# Mutating a nanobody against a RelE/ParE family toxin

The target is a RelE/ParE family toxin from a type II toxin-antitoxin system of Pseudomonadota. The nanobody's site combines strands, an early helix and a helix near the C-terminus, offering hydrophobic surface bordered by charged residues.

Target sequence: MRIVRTTLFERSLRKLGASAADLEKLEADIAANPDAGDVIQGLRGARKARFSMAGRGKSGGGRAIYVLVVKKDVAYLLLAYSKKDQADLSPAQRKLLVEIVKELTDG

Starting nanobody: QVQLQESGGGLVQAGGSLRLSCAASGNLLRLFATGWYRQAPGKEREFVAAIDADGNTKYADSVKGRFTISRDNAKNTVYLQMNSLKPEDTAVYYCASADRVYWGQGTQVTVSS

Predicted structure:
Amino acid sequence: MRIVRTTLFERSLRKLGASAADLEKLEADIAANPDAGDVIQGLRGARKARFSMAGRGKSGGGRAIYVLVVKKDVAYLLLAYSKKDQADLSPAQRKLLVEIVKELTDG
Amino acid sequence: QVQLQESGGGLVQAGGSLRLSCAASGNLLRLFATGWYRQAPGKEREFVAAIDADGNTKYADSVKGRFTISRDNAKNTVYLQMNSLKPEDTAVYYCASADRVYWGQGTQVTVSS
């Protein structure tokens, strides 16, 4: 299983204050169980699941949600967010994610 | 479907310049870093340069100061400007994206003395 991060996901992790070690652990967990979490309705097979961060400083630790899609043995990491910041994906995020997932899965 | 298509290769004299283009389909350049690899006969494919969606660049030591990677979002294209070419730069140049999940077909660059 290859794991590929989108630019949007990388920006998400920086916003959350995730450390390099947090990312390494997350990617290892995904490689071990890429089918974890729940399918998101309307997003063409994208999933969301929980993960924990130790963080890097005052704002980095805690629980967060990541969004991914799997195609042809590649896990694409699309977005991460904290429930402290938002209860669910915003309408704008949903629109963007539908477009990204369609691009990645229609080939 | 995701596609990468290289162009701009050819024959050039040592000291000359070429510009390679990599046309990408869809949103590929907004989603992932994209870059160039090259493979000379009998050698392994090696990294040349990359640019991410934020414009950050990275170069192999052997090409720093001579090659410049850039992107044009309106044309959905990544460029490799190659200056001060040496015979050692002779290779097939490949565009790659998404941590080398996607590859183009390659374009030949030949640098003669």

All structures and binding effects here are computed, not measured, and may be mistaken. Numbering is sequential along each chain, and mutations always belong to the nanobody.

## The central patch and its basic edge

Trial 1 is Phe32Val + Arg100Gln. In CDR1, Phe32 rests against target Val4, Arg5, Thr6, Tyr76 and Leu104; in CDR3, Arg100 hydrogen-bonds through its backbone to the similarly charged target Arg2. Predicted affinity rises, making this the running best. Val32 reaches only Thr6, while Gln100 keeps the backbone bond. Relief of charge repulsion may outweigh the lost packing, though neither mutation is tested alone.

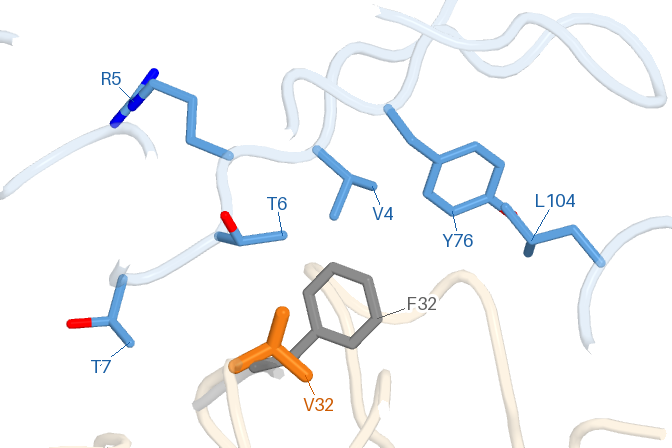
Phe32Val, old side chain gray and new orange, with target Val4, Thr6, Tyr76 and Leu104 in blue. Each close-up shows one of several predicted models, with close polar atoms joined by dashes; the text goes by what most predictions agree on, which may be fewer bonds.

## Loop contacts along the helices and strands

Trial 2 makes Asn27Glu + Leu31Ser + Asp99Lys. Asn27 hydrogen-bonds to target Glu103, Leu31 lies along target Thr6, Thr7 and Leu8, and Asp99's backbone bonds to target Arg2. Computed binding goes down sharply. No reliable complex emerges; lost packing and new charge repulsion are plausible causes.

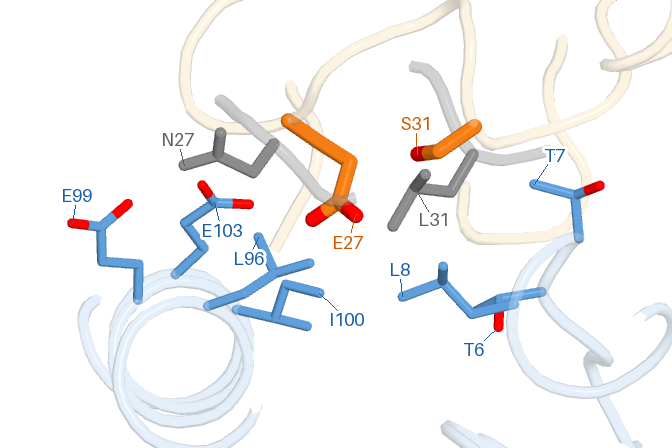
Leu31Ser and Asn27Glu, overlaid on the earlier pose, near target Thr7 and Glu103.

Trial 3 combines Asp54Gly + Ala98Lys + Tyr102Asn. Asp54 forms a salt bridge with target Arg11, Ala98 touches target Val4, and Tyr102 hydrogen-bonds to target Tyr76. The variant is far inferior by the score. Its placement is uncertain, perhaps because it gives up polar contacts while crowding Val4.

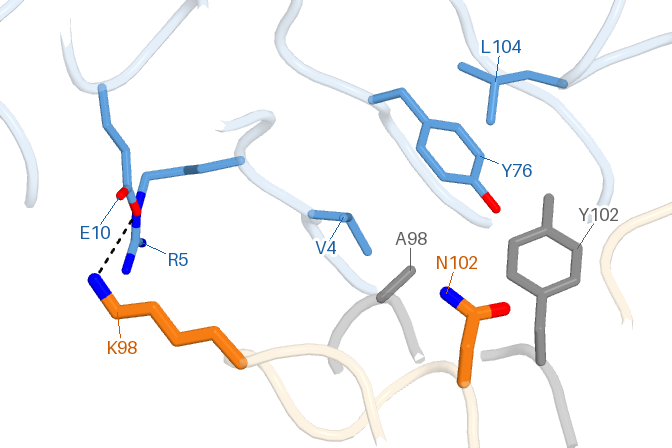
Tyr102Asn and Ala98Lys with target Val4 and Tyr76.

In trial 4, Leu31Ser + Asp54Tyr + Val101Tyr changes the residues meeting target Thr7, Arg11 and Val74, respectively. Predicted affinity falls steeply, with no dependable binding geometry. Serine offers little hydrophobic surface and tyrosine cannot replace aspartate's charge, so both may contribute.

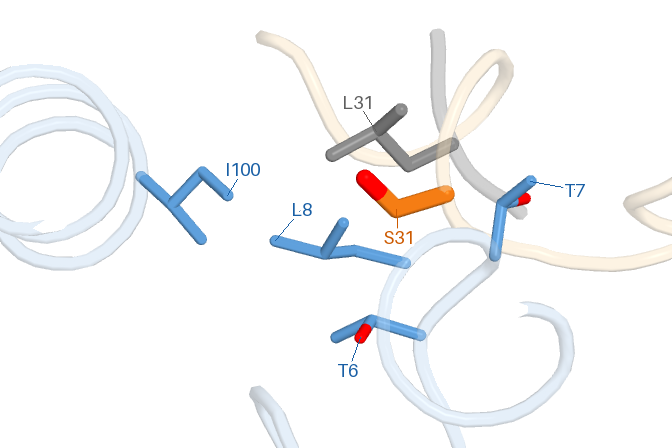
Leu31Ser beside target Thr6, Thr7 and Leu8.

Trial 5 tests Leu28Trp + Asp54His + Val101Leu. Leu28 nestles against target Tyr76 and Ile100, Asp54 pairs with target Arg11, and Val101 touches target Val74. Computed binding goes far down, leaving the arrangement unresolved. Tryptophan's bulk or the missing salt bridge could be responsible.

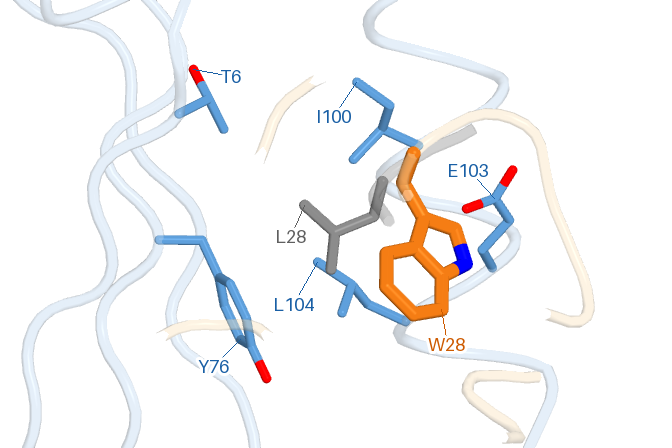
Leu28Trp, superimposed on the earlier pose, with target Tyr76 and Ile100.

Trial 6, Leu31Trp + Ala53His, enlarges side chains that both touch target Thr7. It is much inferior by the score. The nanobody cannot be placed reliably, which may reflect limited room around that threonine.

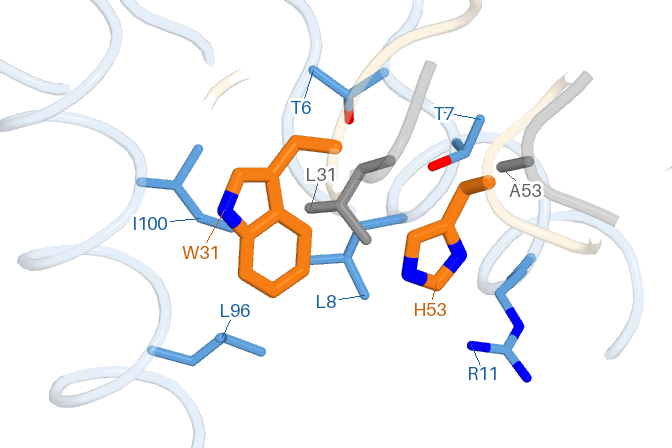
Leu31Trp and Ala53His around target Thr7 and Arg11.

## The hydrophobic face of the strands

Trial 7 introduces Gly26Arg + Val32Phe + Val101Leu. Gly26 grazes target Glu103, Val32 touches target Thr6, and Val101 meets target Val74. Predicted affinity rises, and this becomes the running best.

The nanobody shifts: Phe32 recovers its broad patch, and Leu101 spans target Arg2, Val4 and Val74. Nanobody Arg30 gains a salt bridge to target Glu103, and Leu31 reaches target Ile100 and Leu104. Arg26 has no lasting contact, so fuller hydrophobic packing is the likelier explanation, although no mutation is isolated.

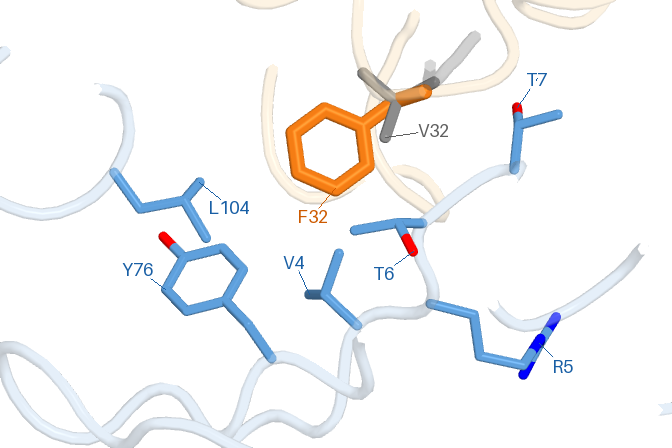
Val32Phe among target Val4, Arg5, Thr6, Tyr76 and Leu104.

Trial 8 applies Asn27Arg + Phe32Asn + Asp99Ile. Asn27 touches target Glu103, Phe32 fills the central patch, and Asp99 now holds target Arg5 by a salt bridge and a hydrogen bond. Computed binding drops heavily, without a trustworthy complex. Removing both the ring and the carboxylate probably strips away important anchors.

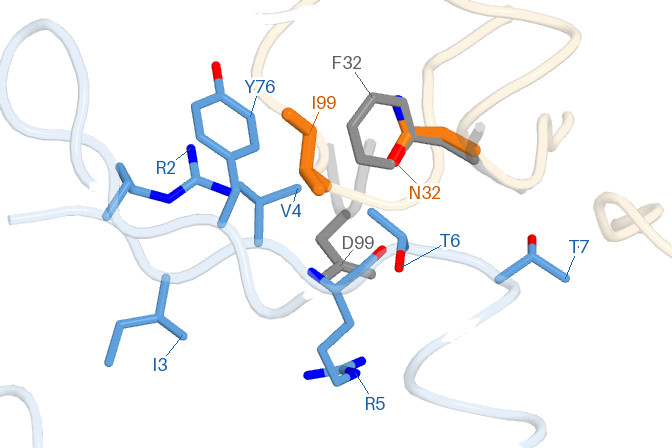
Asp99Ile and Phe32Asn, overlaid on the earlier pose, with target Val4, Arg5 and Tyr76.

## The charged rim

Trial 9 pairs Leu31Tyr + Asp54Asn. Leu31 contacts target Ile100 and Leu104, while Asp54 bridges to target Arg11. The pair is inferior by the score. Tyr31 retains a backbone bond to target Thr7 but trades Leu104 for Glu103, and Asn54 only brushes Thr7 and Arg11. Since asparagine resembles aspartate in shape, the missing charge is a reasonable suspect.

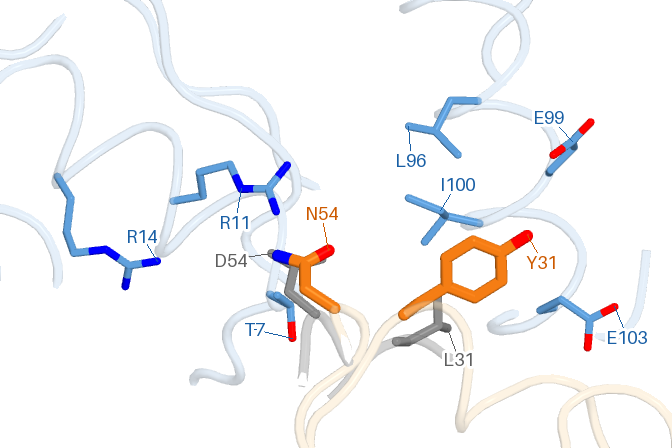
Leu31Tyr and Asp54Asn with target Thr7, Arg11, Ile100 and Glu103.

Trial 10 is Arg30Phe + Ala98Gly + Asp99Ser. Arg30 and Asp99 pair with target Glu103 and Arg5, respectively, and Ala98 skims target Val4. Predicted affinity falls a long way. Phe30 and Gly98 make only glancing contacts, while Ser99 touches Val4 and keeps the backbone bond to target Arg2. This modest packing apparently cannot replace the salt bridges.

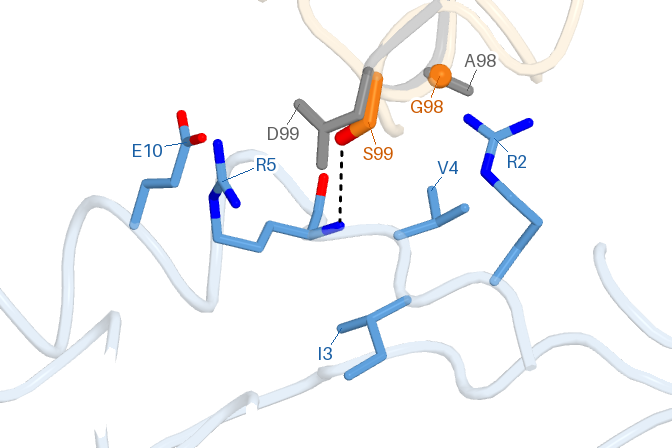
Asp99Ser and Ala98Gly near target Arg2, Val4 and Arg5.

## Packing around target Val4 and Val74

Trial 11 brings Phe32Leu + Leu101Tyr + Tyr102Thr. Phe32 and Leu101 both cover target Val4, and Tyr102 lightly touches target Tyr76. Computed binding goes down greatly. Leu32 retains only target Thr6 and Leu104, Tyr101 meets target Lys72, Asp73 and Val74, and Thr102 has no stable partner. Thinner packing over the central patch likely contributes.

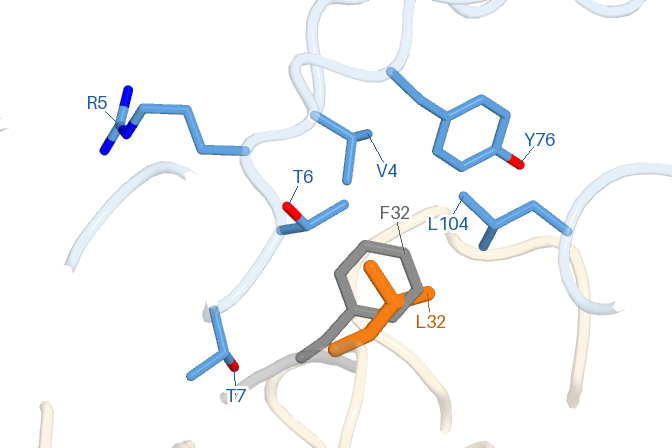
Phe32Leu with target Val4, Thr6, Tyr76 and Leu104.

Trial 12 makes Gln100Arg + Leu101Glu. Gln100 grazes target Arg2, and Leu101 lies across target Arg2, Val4 and Val74. The result is far inferior by the score. Glu101 gains a salt bridge to Arg2 but leaves Val4, Arg100 makes no persistent contact, and nanobody Arg30 loses its bridge. A new ion pair seems a poor exchange for hydrophobic coverage here.

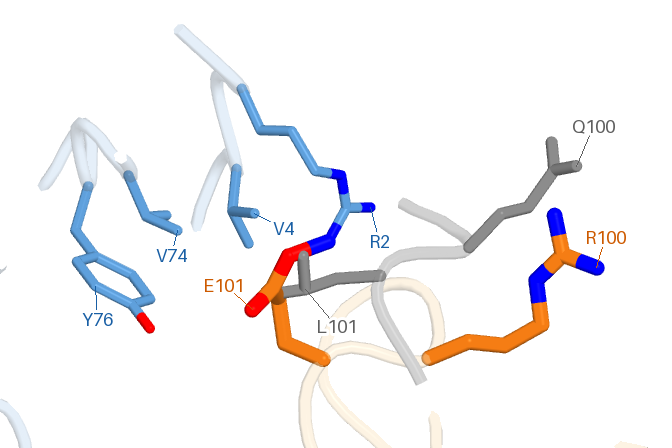
Leu101Glu and Gln100Arg beside target Arg2, Val4 and Val74.

## CDR2, the early helix and the adjoining strands

Trial 13 tests Phe32Gly + Asp52Glu + Asp99Glu. Phe32 occupies the central patch, Asp52 touches target Thr7, and Asp99 holds target Arg5, with both acids near target Glu10. Predicted affinity falls sharply, and no convincing orientation appears. Glycine probably leaves a cavity, while the longer acids retain any repulsion from Glu10.

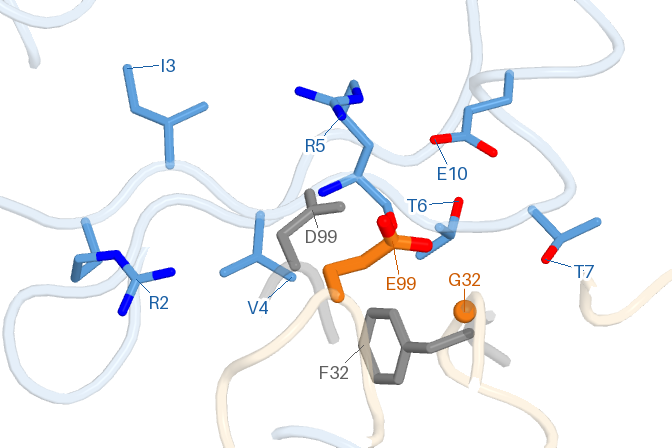
Asp99Glu and Phe32Gly, placed on the earlier pose, with target Val4, Arg5 and Glu10.

In trial 14, Asp54Tyr + Tyr102Asn replaces the partner of target Arg11 and a light contact with target Tyr76. Computed binding goes far down. The geometry is uncertain, but losing the salt bridge seems the larger sacrifice.

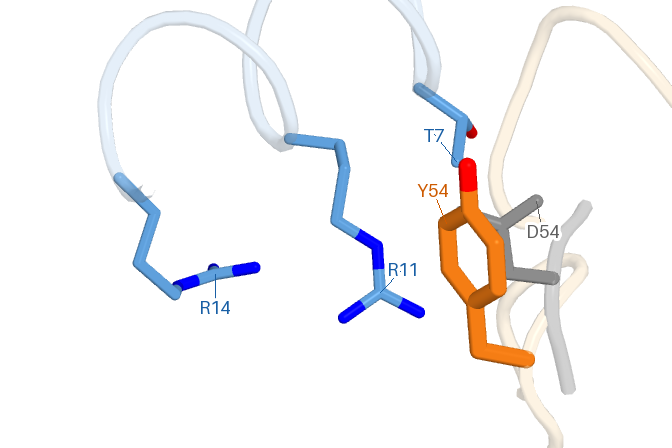
Asp54Tyr near target Thr7, Arg11 and Arg14.

Trial 15 combines Asp52His + Tyr102Met. Asp52 sits against target Thr7 near the like-charged Glu10, and Tyr102 skims target Tyr76. This design is much inferior by the score. His52 still touches Thr7 and Met102 brushes target Leu104, but the nanobody moves and its Arg30 loses target Glu103. That rearrangement may cost more than removing the repulsion gains.

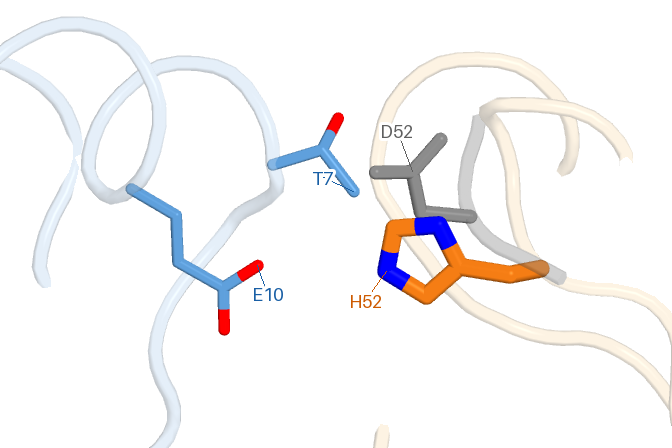
Asp52His with target Thr7 and Glu10.

Trial 16 introduces Ala53His + Leu101Ile. Ala53 touches target Thr7 and bonds to it through the backbone; Leu101 covers target Arg2, Val4 and Val74. Predicted affinity falls substantially. In a shifted complex, His53 lacks the backbone bond, Ile101 misses Val4, and the nanobody's Arg30 bridge disappears. Either added bulk or altered branching could disturb the fit.

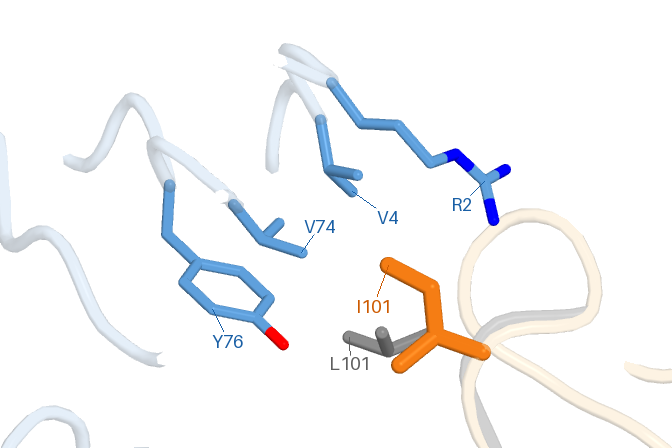
Leu101Ile, with the old binder overlaid on the new pose, near target Arg2, Val4 and Val74.

Trial 17 is Phe32Tyr + Asp52Glu + Leu101Ser. Phe32 and Leu101 cover the strands around target Val4, and Asp52 contacts target Thr7. Computed binding goes down steeply, and placement is unreliable. Introducing hydroxyl groups at hydrophobic contacts may be costly, though there are no dependable contacts to confirm this.

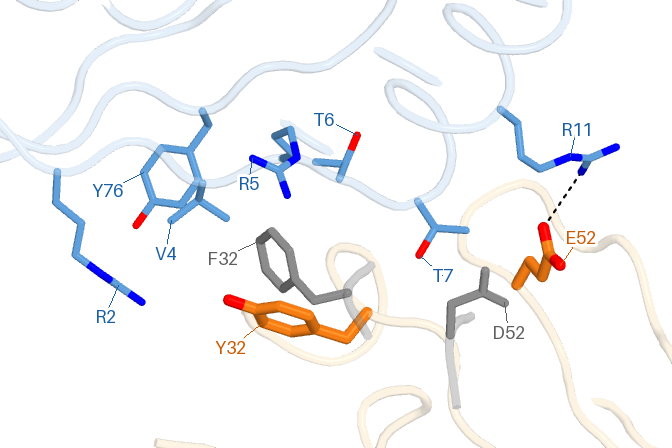
Phe32Tyr and Asp52Glu with target Val4, Thr7 and Tyr76.

## The whole interface

The best design comes from trial 7 and is far superior to the start by the score. It carries Gly26Arg + Arg100Gln + Val101Leu, with Phe32 restored, and its interface is predicted with confidence.

Final nanobody: QVQLQESGGGLVQAGGSLRLSCAASRNLLRLFATGWYRQAPGKEREFVAAIDADGNTKYADSVKGRFTISRDNAKNTVYLQMNSLKPEDTAVYYCASADQLYWGQGTQVTVSS

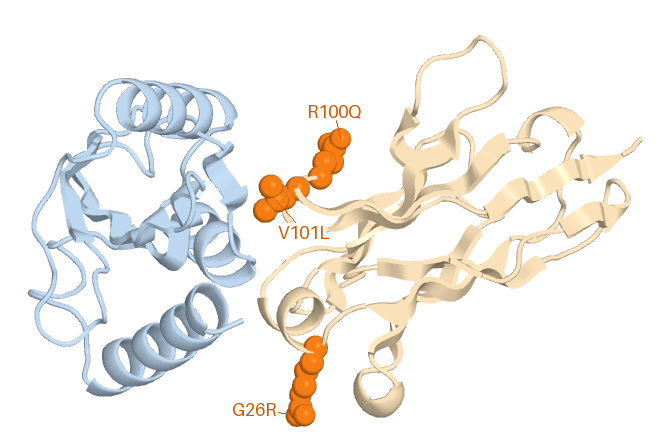
The final complex, target pale blue and binder pale orange, with side chains that differ from the start as orange spheres.

The predictions favor a hydrophobic center: phenylalanine at nanobody position 32 against target Val4, Tyr76 and Leu104, leucine at 101 across target Val4 and Val74, and leucine at 31 against target Ile100 and Leu104. Around it, they favor complementary charges, with nanobody Arg30, Asp54 and Asp99 meeting target Glu103, Arg11 and Arg5, respectively. A small alanine at 53 and a neutral glutamine at 100 suit the modelled edges.

They disfavor designs that put bulky rings beside target Thr7, add polar side chains to the hydrophobic center, or give up the rim's salt bridges. Because every trial changes several residues, these preferences are inferred from combinations and remain uncertain for any single position.